User: The target is a histidine kinase from bacteria, a family of enzymes that sense signals and pass them on by transferring phosphate; the sequence may be only one domain of it. The binder is a nanobody. Both chains are numbered sequentially as shown.
Target sequence: MTFQELQPKVTELLSQGGISRDEKLKNLCGLLSDTISHYDWVGFYFADHETRTLHLGPYVGAETDHTVIPFGKGICGQVAESNANFVVPDVKAQDNYIACSLTVKSEIVVPLFVHGKNIGQIDIDSHVLDPFTKEDETFLEFVNQEVAKLF
Starting binder: QVQLVESGGGLVQAGGSLRLSCAASGRTDSIYYMGWFRQAQGKEREFVATINWKTGRTYYTNSVKGRFTISRDDATNTVYLQMNSLKPEDTAIYYCAAKVSKSGFLFYKPEEYDYWGQGTQVTVSS

Computed backbone of the complex, before any changes:
Amino acid sequence: MTFQELQPKVTELLSQGGISRDEKLKNLCGLLSDTISHYDWVGFYFADHETRTLHLGPYVGAETDHTVIPFGKGICGQVAESNANFVVPDVKAQDNYIACSLTVKSEIVVPLFVHGKNIGQIDIDSHVLDPFTKEDETFLEFVNQEVAKLF
Amino acid sequence: QVQLVESGGGLVQAGGSLRLSCAASGRTDSIYYMGWFRQAQGKEREFVATINWKTGRTYYTNSVKGRFTISRDDATNTVYLQMNSLKPEDTAIYYCAAKVSKSGFLFYKPEEYDYWGQGTQVTVSS
């Protein structure tokens, strides 16, 4: 399935009635991880600008202890400050990396903007090296645009 | 072509337990998801639980979380639904369903599933 074919499924999932926003986001993480073979961990972090920390939201994949990440720390913390996509082809090449698991090889983080404000991010870990392309970035920007409508 | 046969339904008192089974036969190597839906009298068929056959990842509707457990046996191509702490509101015909395609799947929607069993009645008395 192409990213363009997956887009309407994302929109429909997020319009589901009778469930909370967090449930929609967890189901979205499941859809992405189940459909896209190199999306081994999919989750959201939400920014607290008063404390300058990211807080783990809905996710699928291996359990993690990184429930609170300071701004500037690790790949996710850097995106909270830069407001820009961060594509990491090889996590071992990053000096400022918070290791979640020995099986994680690569990561992409795309910031989530609501009315121009960075309120968080989608975070994708992969067990393969260099799997993320511009098409992944474009798709995840679309996902976050749809997620933003829930705020 | 996949055939699904449910078993294990019946009458049970509130607070009791039942275990449903769904055996798959035919071209079972193509199964991507197997799960359970239920239909109470006068209501539409609703999602209960499903399991991704490749990853083992499970999904539940909120009203059954903590009470129902979906599991699988790869050797027999069978999915189980362990139903604990049953309530009268759980009374329904329970249907097994299978998805054989990987093509952008909304696991909670019955129209996304390709094959269905004939159903098994679960009745929970107060």
């Amino acid at each position: 399935m192409t990213f363009q074919e997956l887009q309407p499924k994302v929109t429909e999932l997020l319009s589901q009635g009778g469930i909370s926003r967090d449930e929609k986001l967890k189901n979205l993480c499941g859809l992405l991880s189940d459909t896209i073979s190199h999306y081994d961990w999919v989750g959201f972090y939400f920014a607290d600008h008063e404390t300058r920390t990211l807080h783990l939201g809905p996710y699928v994949g291996a359990e993690t202890d990184h429930t609170v990440i300071p701004f500037g720390k690790g790949i996710c913390g850097q995106v909270a400050e830069s407001n820009a996509n961060f594509v990491v082809p090889d996590v071992k090449a990053q000096d400022n990396y918070i290791a979640c698991s020995l099986t994680v090889k690569s990561e992409i983080v795309v910031p989530l903007f609501v009315h121009g404000k960075n309120i968080g991010q989608i975070d994708i870990d992969s067990h393969v090296l260099d799997p993320f392309t511009k098409e992944d970035e474009t798709f995840l920007e679309f996902v976050n645009q749809e997620v933003a409508k829930l705020f | 072509q996949v055939q699904l046969v449910e078993s294990g339904g019946g009458l049970v008192q509130a607070g009791g337990s039942l275990r449903l089974s769904c055996a798959a036969s035919g071209r079972t190597d193509s199964i991507y998801y197997m799960g359970w839906f239920r239909q109470a009298q006068g209501k539409e068929r609703e999602f209960v639980a499903t399991i991704n056959w490749k990853t083992g990842r499970t999904y539940y509707t909120n009203s059954v979380k903590g009470r129902f457990t979906i599991s699988r046996d790869d050797a027999t191509n069978t999915v189980y639904l362990q139903m604990n702490s049953l309530k009268p509101e759980d009374t329904a015909i329970y249907y097994c369903a299978a998805k054989v395609s990987k093509s952008g799947f909304l696991f909670y929607k019955p129209e996304e599933y390709d094959y269905w069993g004939q159903g098994t009645q679960v009745t929970v008395s107060s």
Where does the binder sit?

Reply: It sits on two neighbouring patches. One is a helical face where target residues E5, K9, E12 and L13 lie, with Q16 in the loop just after. The other is the stretch from N27 to T35, with V60 on a strand nearby. In the starting design, CDR3 covers the helical face: L106 packs against K9, E12 and L13, Y108 against Q16, and K109 and E112 form salt bridges with E12 and K9. F107 packs on N27. CDR1 and CDR2 gather around target D34, where Y32, Y33, N52 and Y59 hydrogen-bond and R57 forms a salt bridge. The structures and the binding effects discussed here are all computed, with models of each interface built and then scored; none of it is measured.

User: Take K109 first, near the end of CDR3. What does K109R do?

Reply: The modelled interaction gets weaker, so the starting design remains the working design. K109 packs on target E12 and forms a salt bridge with it. With R109 the model finds no reliable placement, so there are no new contacts to read. Arginine keeps the positive charge, so charge alone doesn't explain the loss; its bulkier head group may suit this spot less well.

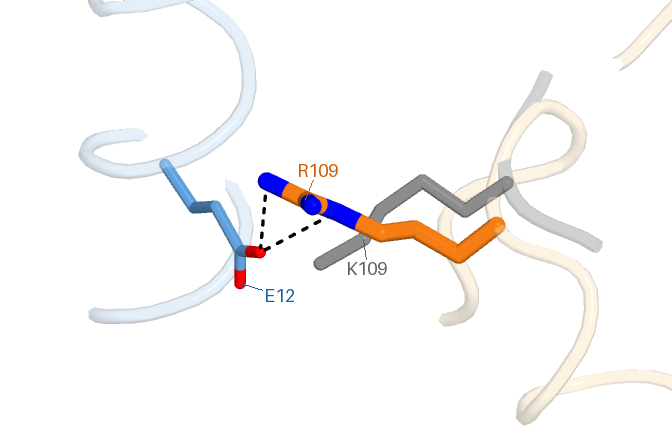
Close-up of K109R, with the old side chain in gray, the new one in orange and target residue E12 in blue. Each close-up shows one of several predicted models, with close polar atoms joined by dashes; the text counts only contacts that most of the models share.

User: The next mutant pairs two CDR3 substitutions, K102Q and L106P. How does it fare?

Reply: It is predicted to be deleterious and is not carried forward. K102 has no steady contact with the target in the working design, whereas L106 packs on K9, E12 and L13. Neither new residue can be placed with confidence. A likely factor is that proline offers less nonpolar side chain than leucine and stiffens the loop, but the two changes come together and the blame can't be divided.

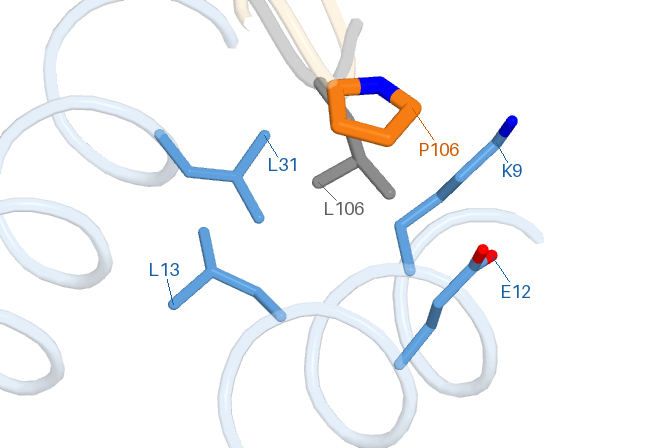
Close-up of L106P laid onto the earlier design's pose, with target residues K9, E12, L13 and L31.

User: What about Y32K in CDR1 together with L106Q in CDR3?

Reply: This mutant also weakens the modelled interaction, and the working design stays unchanged. Y32 hydrogen-bonds to the backbone of target D34, and L106 makes the same helical packing as before. The model gives no dependable position for K32 or Q106. Glutamine is polar where leucine is greasy, which plausibly suits the contact with L13 less, though Y32K may contribute too.

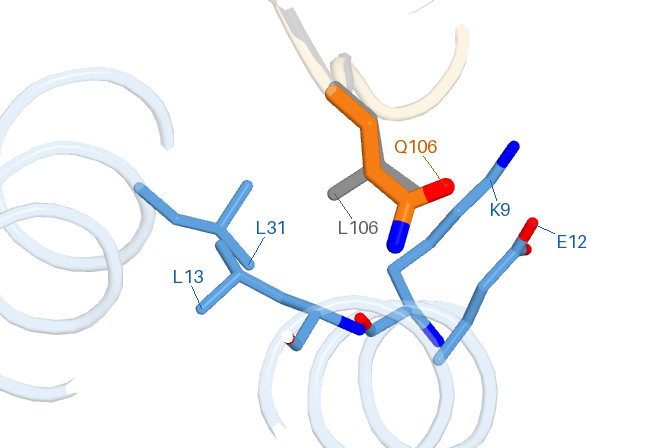
Close-up of L106Q laid onto the earlier design's pose, with target residues K9, E12, L13 and L31.

User: S101G sits early in CDR3. What happens there?

Reply: The substitution is predicted to be beneficial, and it joins the working design. Neither S101 nor G101 has a steady contact with the target, so the contacts don't explain the gain. Glycine is the most flexible residue, and it may let the loop settle more easily, but that is only an inference.

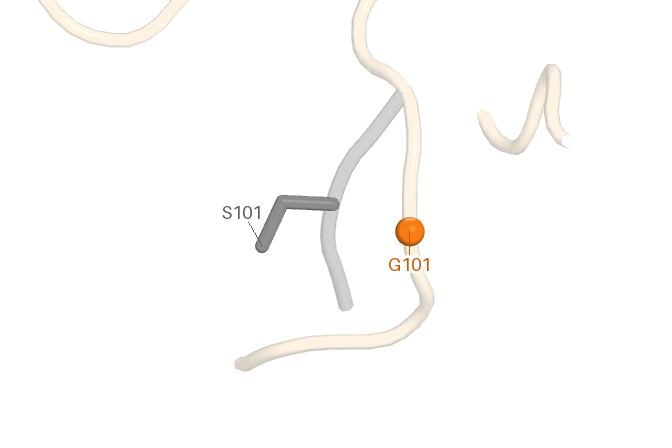
Close-up of S101G, where no target residue is close enough to be drawn.

User: Now N52L in CDR2 with S103W in CDR3, on top of S101G?

Reply: The modelled interaction gets much weaker, and neither substitution is kept. N52 hydrogen-bonds to target D34, while S103 only grazes M1. No trustworthy pose emerges for L52 or W103. Leucine's side chain cannot hydrogen-bond to D34, which may be part of the problem; the large W103 could be another part, and the pair doesn't separate them.

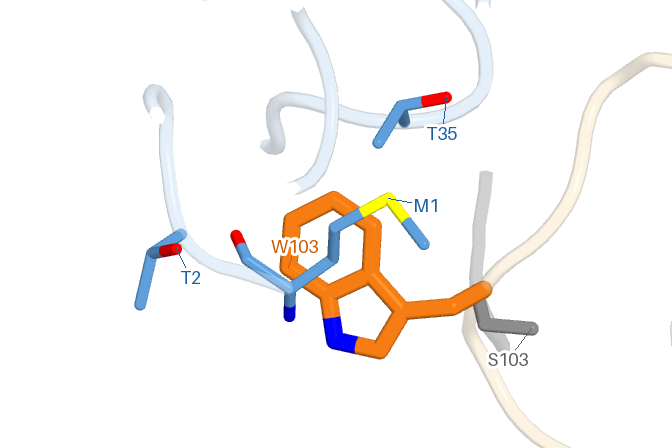
Close-up of S103W laid onto the earlier design's pose, with target residues M1, T2 and T35.

User: Another pair: D29F in CDR1 and Y108W in CDR3?

Reply: Together they are predicted to be beneficial, and both enter the working design. Position 29 has no steady target contact before or after. At position 108, tyrosine packs on Q16, whereas tryptophan packs on both Q16 and L13. The larger aromatic surface against a nonpolar leucine is a reasonable explanation, but this mutant alone can't rule out a contribution from F29.

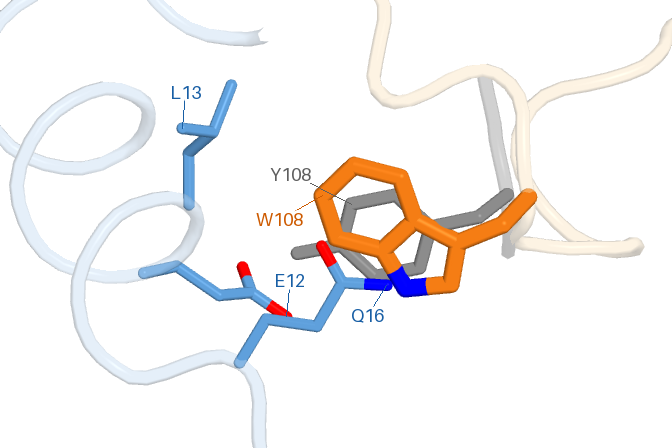
Close-up of Y108W, with target residues E12, L13 and Q16.

User: Y33 in CDR1 touches D34. What does Y33A do?

Reply: The prediction favors it: the modelled interaction gets stronger, and A33 is carried forward. That is surprising from the contacts alone, because Y33 both hydrogen-bonds to and packs on target D34, while A33 has no steady contact at all. Several binder residues crowd around D34, so a smaller side chain may give the others room, but the listed contacts don't demonstrate this.

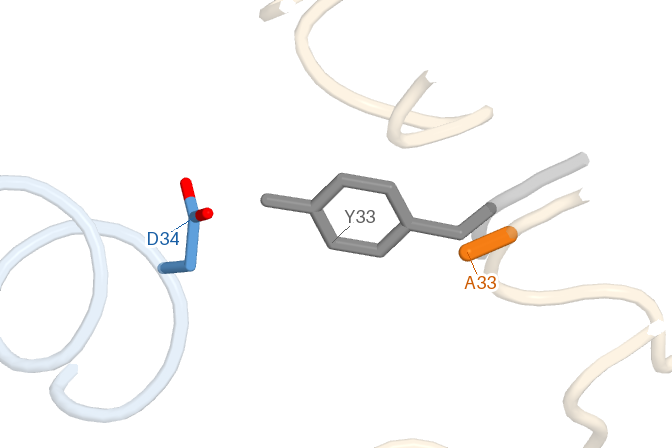
Close-up of Y33A, with target residue D34.

User: And T55S, in CDR2?

Reply: Swapping in serine is predicted to be beneficial, so the working design now has S55. T55 makes only a marginal contact with target D34, while S55 hydrogen-bonds to it. R57 also gains packing on G30. Serine keeps the hydroxyl but drops a methyl group, and that smaller size may help it engage D34.

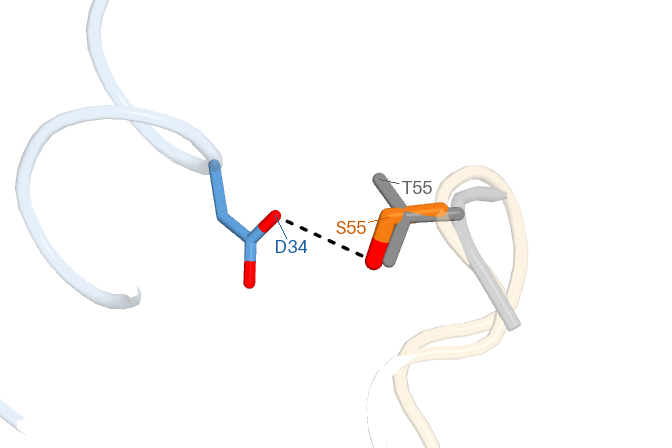
Close-up of T55S, with target residue D34.

User: W108 now packs on L13 and Q16. What if it becomes leucine, W108L?

Reply: That is predicted to be strongly deleterious, and W108 stays. The model has no firm placement for L108, so its contacts can't be compared with tryptophan's. Leucine is nonpolar too, so greasiness by itself seems insufficient; the broad aromatic surface probably matters.

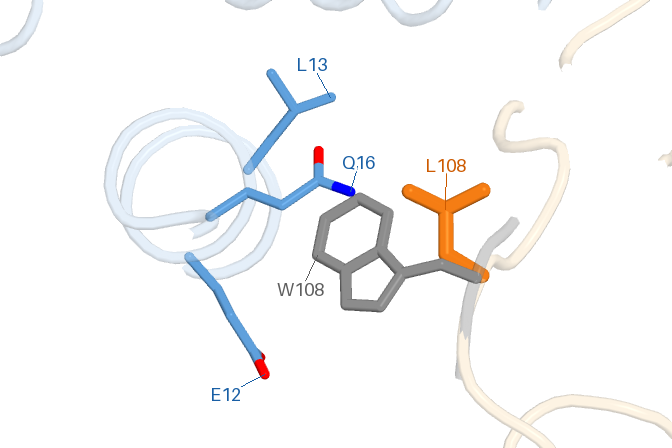
Close-up of W108L laid onto the earlier design's pose, with target residues E12, L13 and Q16.

User: Next, R57N in CDR2 with F107L in CDR3?

Reply: The modelled interaction weakens greatly, and the working design is unchanged. R57 packs on G30 and V60 and forms a salt bridge with D34; N57 retains only a hydrogen bond to D34. F107 packs on N27, but L107 has no steady contact. Y32 also loses its hydrogen bond to the D34 backbone, and E112 its salt bridge with K9. New contacts do appear: N52 packs on D34, Y59 hydrogen-bonds to D34, and the backbone of T58 hydrogen-bonds to K26. They evidently don't compensate in the prediction. Losing arginine's charge and reach is a likely cost, but F107L changes at the same time.

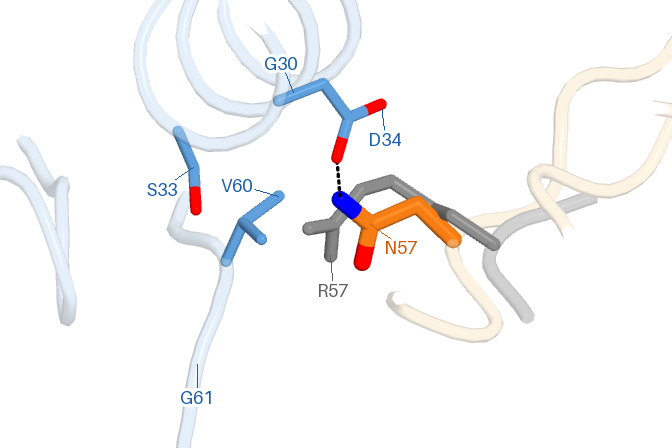
Close-up of R57N, with target residues G30, S33, D34, V60 and G61.

User: Y32K comes up again, this time with F105L in CDR3. What is the result?

Reply: This mutant is predicted to be beneficial, and both substitutions join the working design. Y32 gives up its hydrogen bond to the D34 backbone, and K32 has no steady contact. F105 lightly touches K9 and L31; L105 lightly touches only L31. The gains lie elsewhere: N52 packs on D34, K102 forms a salt bridge with E5, and the backbone of G104 hydrogen-bonds to K9. The new pairing of opposite charges may help outweigh the losses, but which substitution brings it about is unclear.

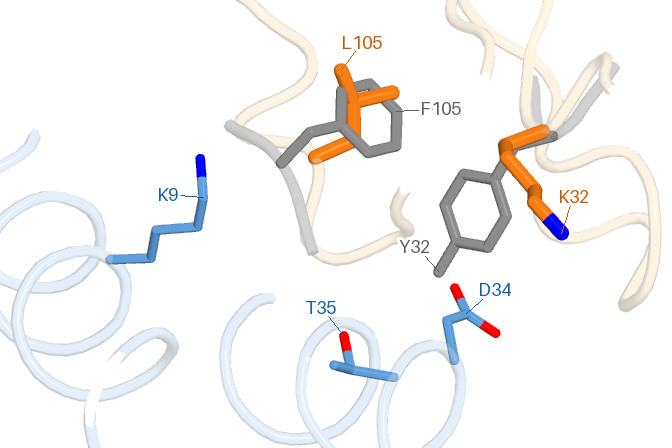
Close-up of Y32K and F105L, with target residues K9, D34 and T35.

User: F107 is still in place, packing on N27. How does F107M do by itself?

Reply: It is predicted to be deleterious, so F107 remains. M107 packs on T35 instead of N27, and the whole binder adopts a different pose. Methionine is nonpolar but lacks a rigid aromatic ring, and that may be why it doesn't hold the same place.

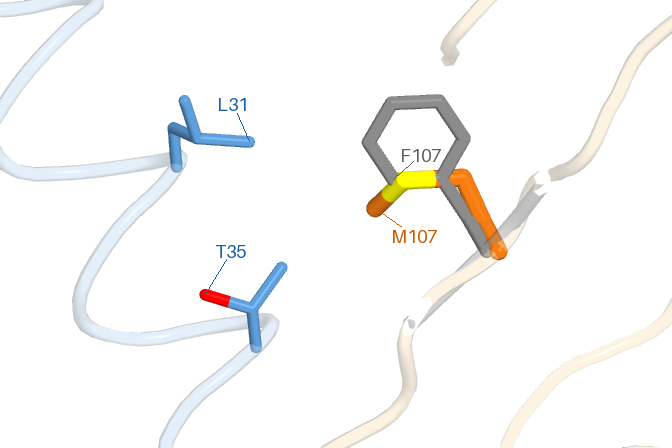
Close-up of F107M with the old binder laid onto the new pose, showing target residues L31 and T35.

User: L106 has only been changed alongside other residues so far. What does L106F show alone?

Reply: The modelled interaction gets much weaker, this time with nothing else to blame, and L106 is kept. Leucine packs on K9, E12 and L13; phenylalanine has no reliable modelled position. Both are nonpolar, so size and shape are the likelier issue: the ring may be too bulky here.

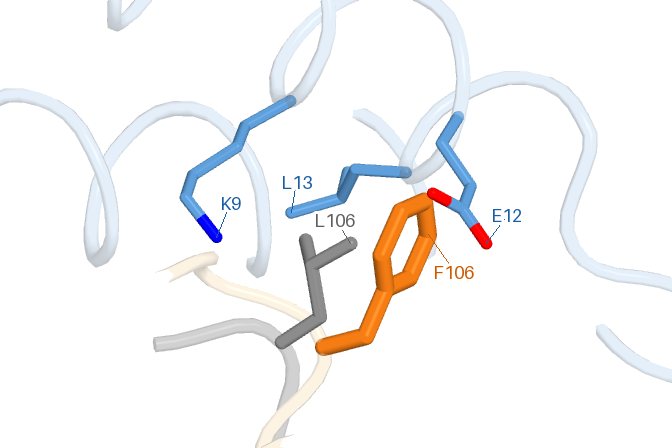
Close-up of L106F laid onto the earlier design's pose, with target residues K9, E12 and L13.

User: What about R57K in CDR2 combined with K102L in CDR3?

Reply: A strongly deleterious effect is predicted, and neither is adopted. K57 still packs on G30 and V60, but the salt bridge with D34 disappears and its positive charge lies close to target K26. K102 gives up its salt bridge with E5, and L102 merely brushes M1. Losing two favorable charge pairs while setting like charges near each other fits the result, though the two positions can't be weighed separately.

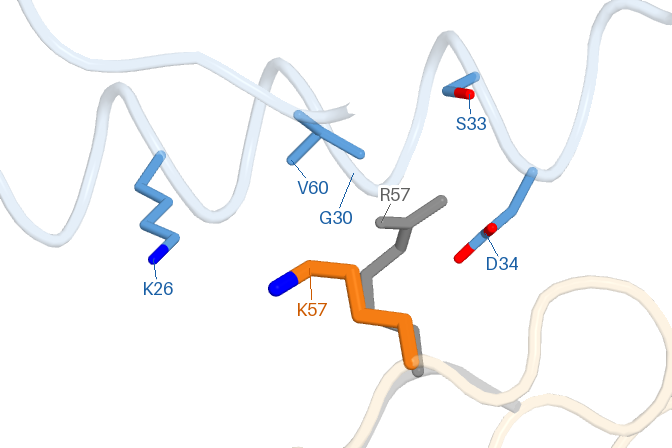
Close-up of R57K, with target residues K26, G30, S33, D34 and V60.

User: Does W108F, which keeps an aromatic ring, behave differently from W108L?

Reply: It is still deleterious by prediction, though less severely than W108L, and tryptophan stays. F108 packs on E5 and K9 instead of L13 and Q16, and the pose shifts. Y59 gains packing on L31 and D34 plus a hydrogen bond to D34. Against that, R57 no longer packs on V60, and two salt bridges vanish: K65 with E23 and K102 with E5. Phenylalanine's smaller ring may not fill tryptophan's place.

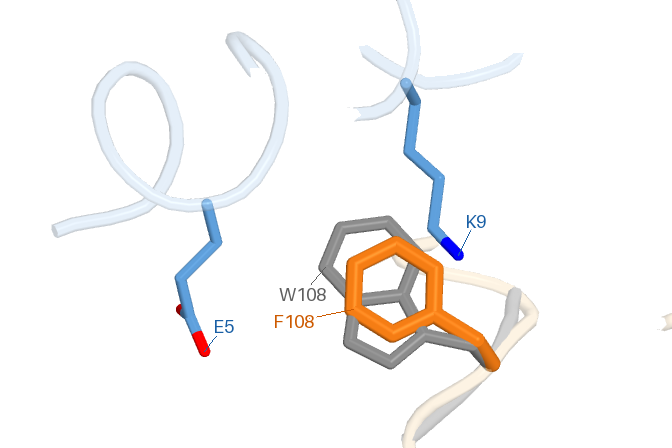
Close-up of W108F with the old binder laid onto the new pose, showing target residues E5 and K9.

User: And the CDR3 pair L105K and L106W?

Reply: The modelled interaction becomes much weaker, and the working design keeps both leucines. L105 makes only a light contact with L31, while L106 packs on K9, E12 and L13. Neither K105 nor W106 settles into a believable pose. Tryptophan is bulkier than leucine, which may be a problem as it seems to be for L106F, but L105K could also contribute.

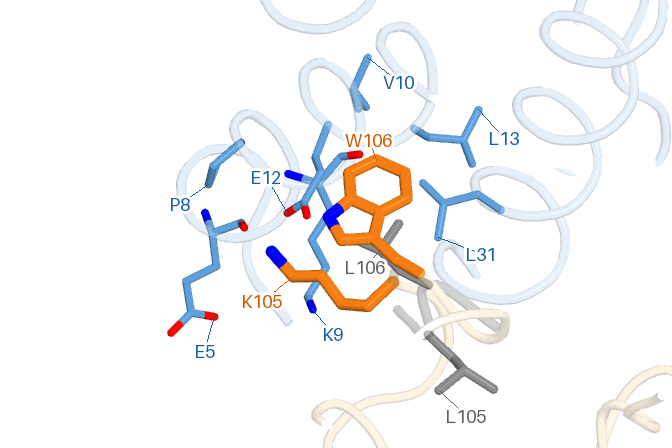
Close-up of L106W and L105K laid onto the earlier design's pose, with target residues E5, P8, K9, V10, E12, L13 and L31.

User: Which design stands at the end?

Reply: The best is the working design carrying D29F, Y32K, Y33A, T55S, S101G, F105L and Y108W. Its modelled interaction is much stronger than the starting design's, and its interface is predicted with confidence. Whether it binds in reality is unknown.
Final binder: QVQLVESGGGLVQAGGSLRLSCAASGRTFSIKAMGWFRQAQGKEREFVATINWKSGRTYYTNSVKGRFTISRDDATNTVYLQMNSLKPEDTAIYYCAAKVGKSGLLFWKPEEYDYWGQGTQVTVSS

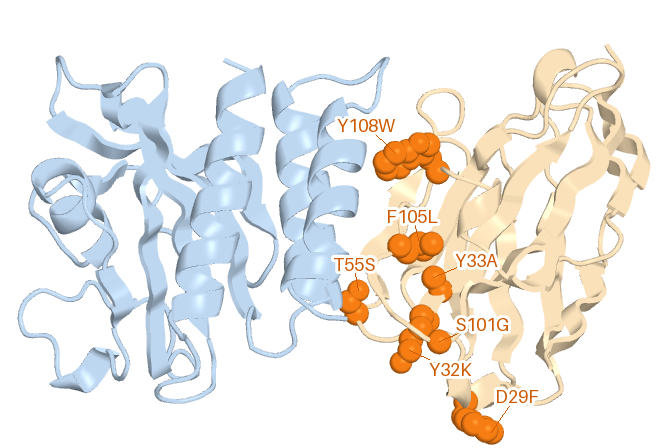
The whole final complex, with the target in pale blue, the binder in pale orange and the side chains that differ from the start as orange spheres.

User: So what does this target want from a binder?

Reply: The predictions favor a CDR3 that combines nonpolar packing with matched charges on the helical face. Position 106 wants leucine, packed on K9, E12 and L13: phenylalanine alone is much worse, and proline, glutamine and tryptophan all appear in losing pairs. Position 108 wants tryptophan against L13 and Q16, since leucine and phenylalanine each weaken the prediction; its advantage over tyrosine is less certain, because that change comes with D29F. Phenylalanine at 107, packing on N27, is favored over methionine, and leucine there also loses, though alongside R57N.

Charges should complement the target's. K109 pairs with E12, E112 with K9, and K102 with E5. At 109 even arginine is unfavorable, so a matching charge isn't enough.

Around D34, the predictions favor arginine at 57, which adds packing on G30 and V60; asparagine and lysine both lose, but always with a second change. Serine at 55 is better than threonine, and alanine at 33 better than tyrosine, so more contacts with D34 are not automatically better. N52 seems worth keeping, although N52L is only tried with S103W. Lysine at 32 is tolerated in one pair and not in another, so it earns no firm rule.

What to avoid, then, is bulk or polarity in place of L106, smaller side chains in place of W108, and positive charge near K26 without a partner. The benefit of glycine at 101 is a reminder that a residue without target contacts can still matter in the prediction.